# Nanobody mutants against a UPF0235 protein

The target is UPF0235 protein FJ288_00640 from unclassified Planctomycetota, or possibly one domain of it: MAEIVRAHAAGAVLAVKVVPGSSRERVVGPLGERLKVAVRKPAEKGAANKAVCVLVAEALGLRHGDVEVLRGRARPEKDLLIRGVSPAEALRRLLTQPAEY

The starting binder is a 121-residue nanobody: QVQLVESGGALVQPGGSLRLSCAASGFTIRGAIMRWYRQAPGKEREWVAGILVAFGLTSYEDSVKGRFTISRDDARNTVYLQMNSLKPEDTAVYYCAKVDEWAGRSAPLYWGQGTQVTVSS

Numbering runs sequentially along each chain, not by an antibody scheme. The site spans the target's Arg24 to Arg34 stretch, a helix bearing Glu58 and Ala59, and the Leu91 to Thr96 helix with its trailing loop. Initially, the binder's CDR2 lies against target Pro30, binder Arg35 and Trp47 meet target Leu95 and Thr96, and CDR3 reaches target Arg24, Arg26 and Val27.

All structures and binding effects here are computed from modelled interfaces, not measured. Each mutant is built on and compared with the incumbent, the best design so far.

## CDR2 and the CDR3 flank

R105V replaces a CDR3 arginine that only grazes target Glu58. The mutant is annotated as affinity-lowering in the prediction and is dropped. It yields no reliable pose, and the faint original contact does not explain the loss.

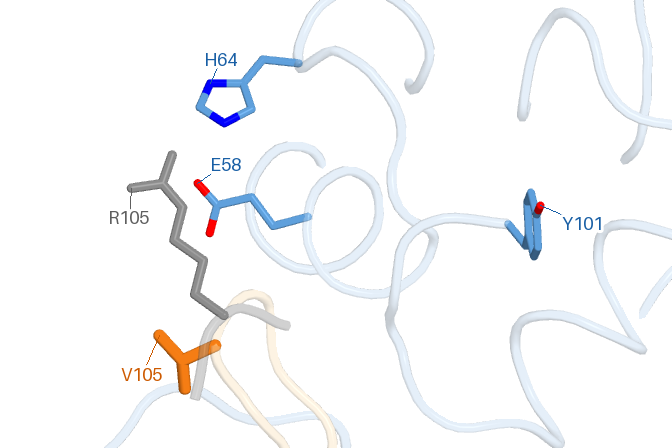
R105V near target Glu58, His64 and Tyr101, with the old side chain gray, the new one orange and target residues blue. These views use one predicted model apiece and draw its polar contacts as dashes; the discussion ignores those that don't recur across predictions.

F55L and D100N come together. Binder Phe55 rests against target Ile4, Pro30, Gly32 and Glu33, while binder Asp100 brushes target Arg26 and Val27. The verdict on this pair: it is predicted to bind worse. Its placement is uncertain; leucine may cover less surface than the ring, but either mutation could be responsible.

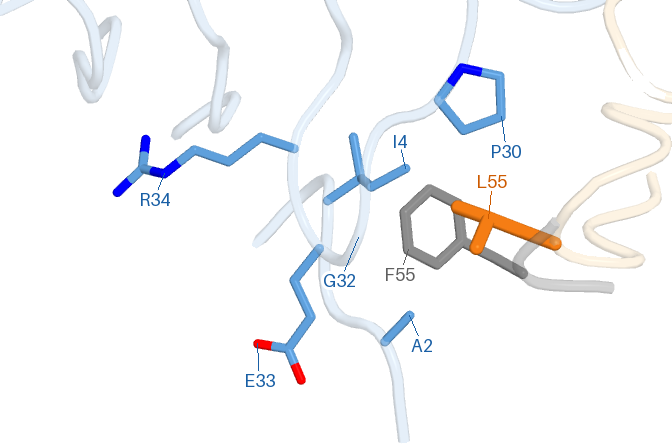
F55L beside target Ile4, Pro30, Gly32 and Glu33.

A54I with R105L changes the binder alanine lying on target Pro30 and the arginine skimming target Glu58. Flag on this pair: predicted affinity loss. No dependable complex emerges, and the two effects cannot be separated.

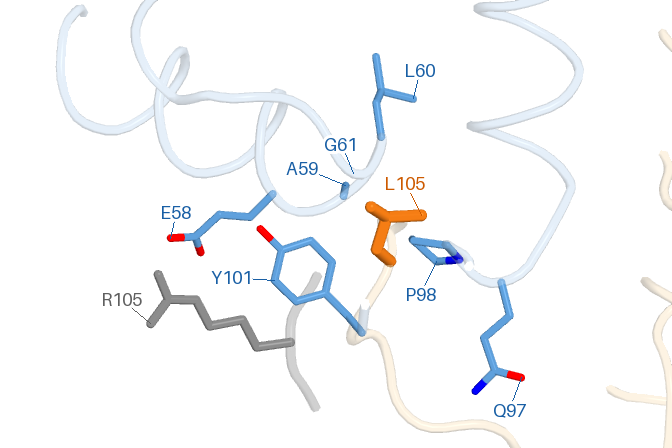
R105L, laid onto the earlier design's pose, near target Glu58, Ala59 and Pro98.

## The base of CDR2

G50D adds an acid where binder Gly50 lightly touches target Leu95. With G50D included, the binder is expected to underperform the incumbent. The pose is unresolved, but a carboxylate may be crowded and poorly solvated beside a leucine.

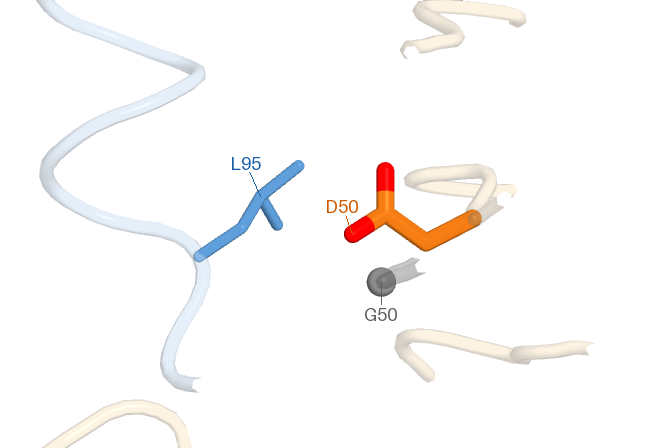
G50D next to target Leu95.

G50E puts a longer acid at the same spot by target Leu95. Note: G50E is expected to weaken the complex. Again no firm pose results. Both acids add bulk as well as charge, and either property could be the problem. The starting design remains the incumbent.

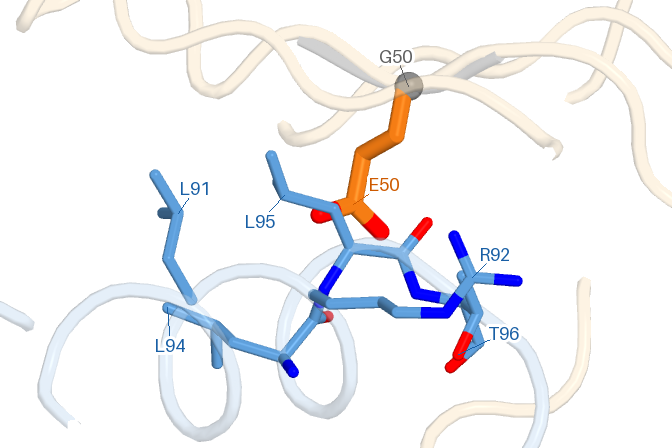
G50E, laid onto the earlier design's pose, with target Leu91, Leu94 and Leu95.

## Along CDR3, with the CDR2 tip

A103S adds a hydroxyl to a CDR3 alanine in marginal contact with target Glu25, Leu55 and Glu58. The prediction annotates it as roughly affinity-preserving, and it is not kept. Binder Ser103 only skims target Glu25 and Arg26, so the hydroxyl apparently finds no useful partner.

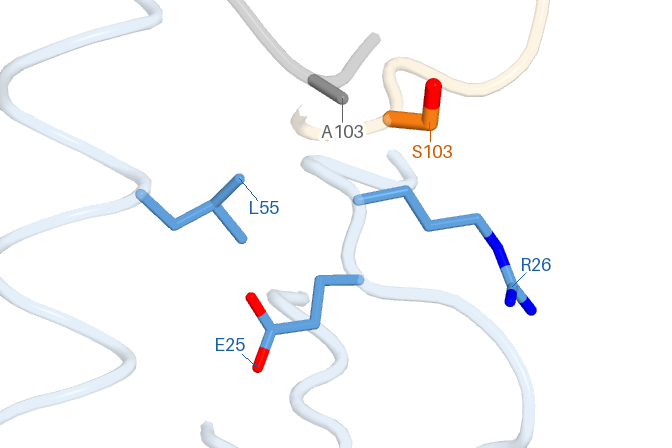
A103S near target Glu25, Arg26 and Leu55.

F55L now joins A103S, altering both the ring on the target's Ile4 and Pro30 patch and that lightly engaged alanine. This combination comes out as a weaker predicted binder and is discarded. There is no trustworthy pose, but since A103S alone is about neutral, losing the ring is the likelier cause.

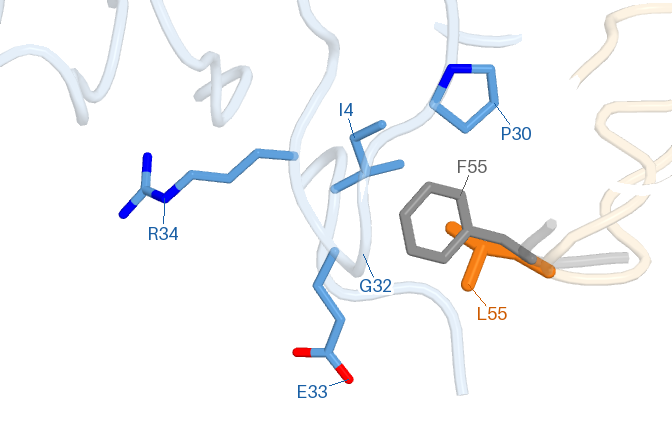
F55L with target Ile4, Pro30 and Gly32 to Arg34.

P108I replaces a CDR3 proline that has no consistent target contact. Flag on P108I: predicted affinity gain, making it the incumbent. Binder Ile108 makes no lasting contact either, so contacts do not explain the gain. Releasing proline's backbone constraint may let the loop settle differently.

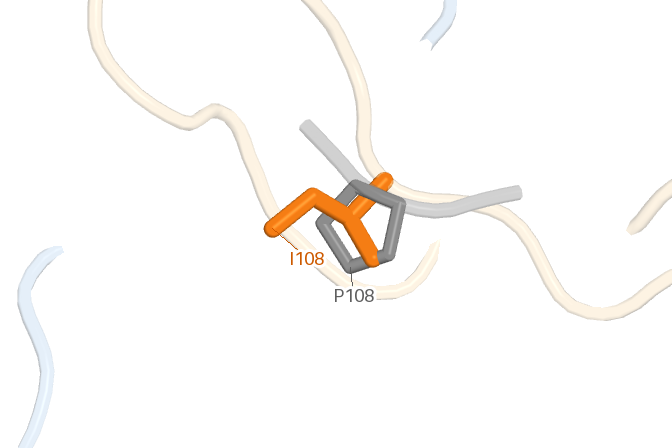
P108I, with no target residue close enough to be drawn.

## Facing the target's Leu91 to Thr96 helix

R35I is paired with G50A. In the incumbent, binder Arg35 hydrogen-bonds to the backbone of target Leu94, Leu95 and Gln97 and leans on Leu95 and Thr96; binder Gly50 just reaches target Leu95. With both mutations, the binder is expected to fall far below the incumbent. No convincing pose forms. Isoleucine's side chain cannot donate hydrogen bonds to the carbonyls at a helix end, a plausible cause, though filling position 50 may also hurt.

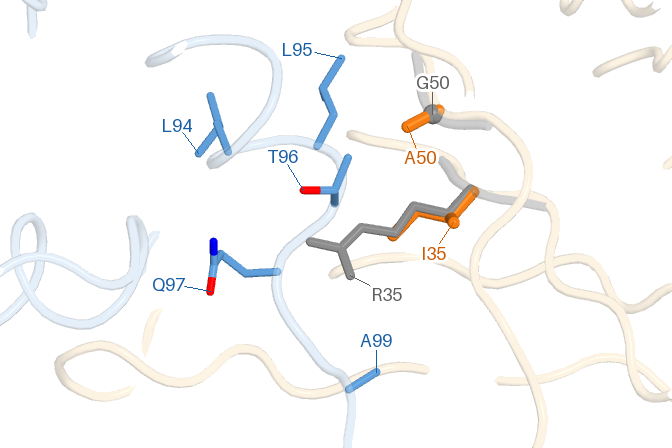
R35I and G50A, laid onto the earlier design's pose, beside target Leu94 to Gln97.

L52M swaps a CDR2 leucine that sits against target Ile4 and Pro30. Note: L52M is expected to leave the complex about as stable, and the incumbent stays. Binder Met52 keeps both contacts and adds target Leu94. Its greater flexibility may offset the extra reach.

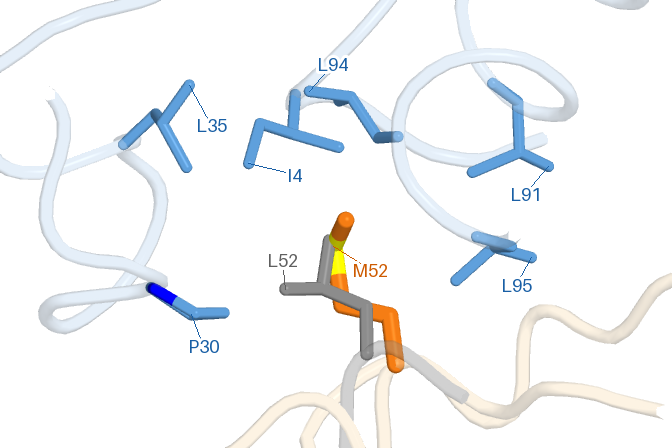
L52M among target Ile4, Pro30 and Leu94.

## Along the target's Arg26 to Leu31 strand

A54R arrives with E101I. Binder Ala54 touches target Pro30, while binder Glu101 lies against target Arg24 and Arg26, forming a salt bridge with Arg24. The pair is annotated as strongly affinity-enhancing in the prediction and becomes the incumbent.

Binder Arg54 contacts target Pro30 and Gly32, hydrogen-bonds to the Gly32 backbone and forms a salt bridge with target Glu33. Binder Ile101 makes a backbone-to-backbone hydrogen bond with target Val27 and nestles against target Val27, Ala59 and Pro98, while binder Trp102 leaves the first two. Binder Ile33 gains target Gly29, binder Leu52 gains target Leu91, and binder Arg35 bonds to the target Pro98 backbone. CDR3 seems to reseat with isoleucine on a nonpolar patch, but neither mutation can be credited alone.

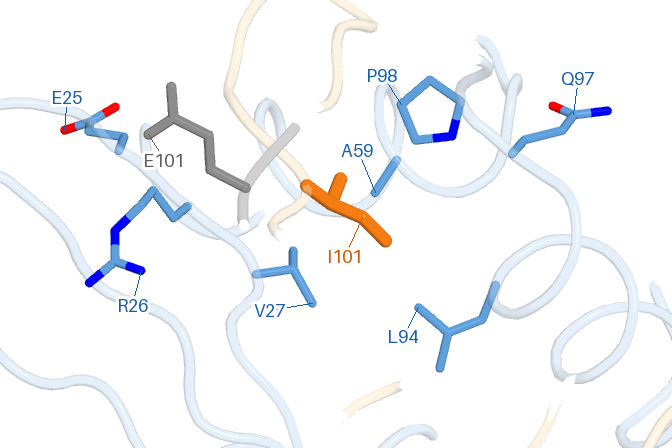
E101I among target Arg26, Val27, Ala59 and Pro98.

G31N gives a side chain to a CDR1 glycine that brushes target Val28, Gly29 and Pro30. The verdict on G31N: it is predicted to bind far worse. Binder Asn31 keeps those faint contacts, but binder Arg35 loses its bonds to target Leu94 and Pro98, and binder Leu52 loses target Leu91. Glycine may permit a loop shape or close approach that supports these other contacts.

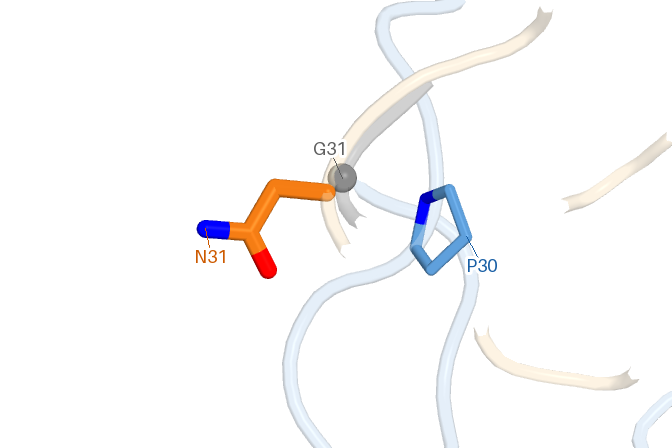
G31N beside target Pro30.

## Late CDR3 and the CDR2 loop

R105N and L109N both alter CDR3. Binder Arg105 now rests on target Glu58 and hydrogen-bonds to the target Leu62 backbone; binder Leu109 meets target Glu100. Flag on this pair: computed affinity loss. Neither asparagine holds a steady contact, perhaps for lack of reach or nonpolar surface. Binder Arg35 also loses its bonds to target Gln97 and Pro98, and binder Leu52 leaves target Leu91.

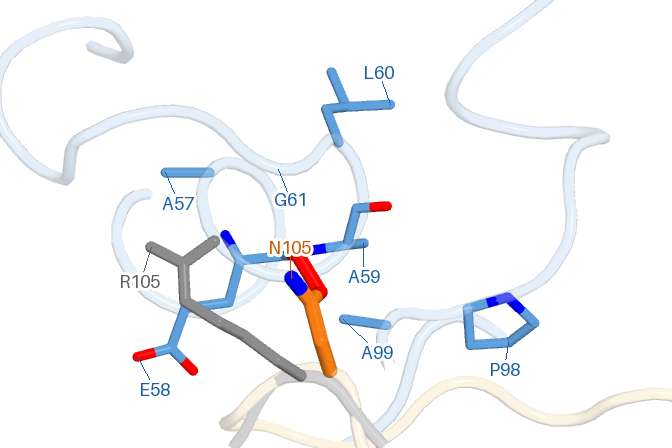
R105N near target Glu58, Ala59, Gly61 and Pro98.

F55Y adds a hydroxyl to the binder ring covering target Ile4, Pro30 and Gly32 to Arg34. As long as F55Y is included, the binder is predicted to trail the incumbent by a wide margin. Binder Tyr55 touches target Ala2, Ile4 and Pro30 and hydrogen-bonds to the backbone of target Gly32 and Arg34. However, binder Leu109 and Trp111 both lose target Glu100. Satisfying the hydroxyl may shift the binder at the expense of distant contacts.

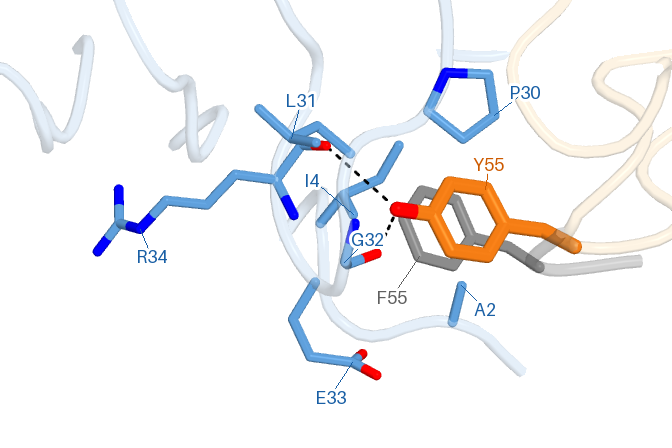
F55Y with target Ala2, Ile4, Pro30, Gly32 and Arg34.

F55V with L109H changes that same ring and the binder leucine on target Glu100. Note: this pair is expected to weaken the complex greatly, so the incumbent stands. No reliable pose is available. Valine is plausibly too small for the patch, although histidine may share the blame.

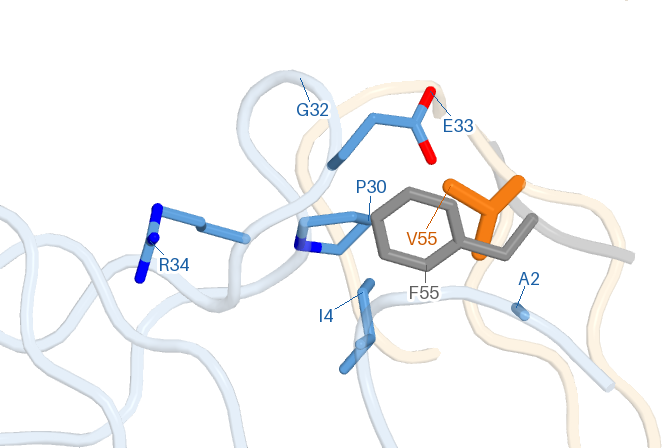
F55V beside target Ile4, Pro30 and Gly32 to Arg34.

T58G accompanies L109Y. Binder Thr58 grazes target Leu91 and Leu95, and binder Leu109 contacts target Glu100. The prediction annotates the pair as affinity-enhancing, and it becomes the incumbent.

Binder Gly58 remains marginal, whereas binder Tyr109 hydrogen-bonds to the target Pro98 backbone and lies against target Ala99 and Glu100. Binder Arg54 gains target Leu31 but loses its salt bridge, binder Ile33 leaves target Gly29, and binder Arg35 releases target Pro98. Tyrosine's grip on the target's tail is the visible explanation, but a backbone effect from glycine cannot be excluded.

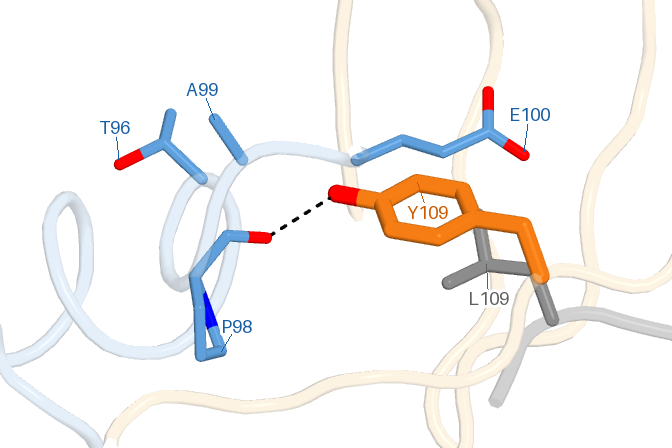
L109Y with target Thr96, Pro98, Ala99 and Glu100.

## The whole interface

The best design carries A54R, T58G, E101I, P108I and L109Y: QVQLVESGGALVQPGGSLRLSCAASGFTIRGAIMRWYRQAPGKEREWVAGILVRFGLGSYEDSVKGRFTISRDDARNTVYLQMNSLKPEDTAVYYCAKVDIWAGRSAIYYWGQGTQVTVSS

Its interface is modelled with confidence, and it is predicted to bind far better than the start.

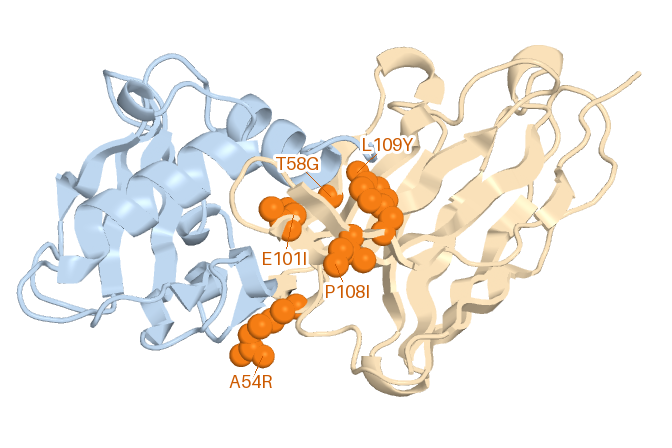
The final complex, with the target pale blue, the binder pale orange and side chains that differ from the start as orange spheres.

The predictions favor a binder that combines nonpolar packing with hydrogen bonds to the target's backbone. At the helix end around target Leu95, binder Arg35 and Trp47 supply those bonds, supported by hydrophobic Ile33 and Leu52, where methionine is also tolerated. On the target's Ile4 and Pro30 patch, binder Phe55 is preferred to every replacement tried.

Binder Arg54, reaching the target Gly32 backbone, is favored jointly with nonpolar Ile101 on target Val27, Ala59 and Pro98. Binder Tyr109 on the target's tail is likewise favored together with binder Gly58. Isoleucine is preferred to proline at binder position 108, and the long Arg105 side chain is worth retaining near target Glu58 and Leu62.

The predictions argue against acids at binder position 50, asparagine at 31, and tyrosine or smaller aliphatic residues at 55. They also caution against judging a mutation by its new hydrogen bonds without checking what is lost elsewhere.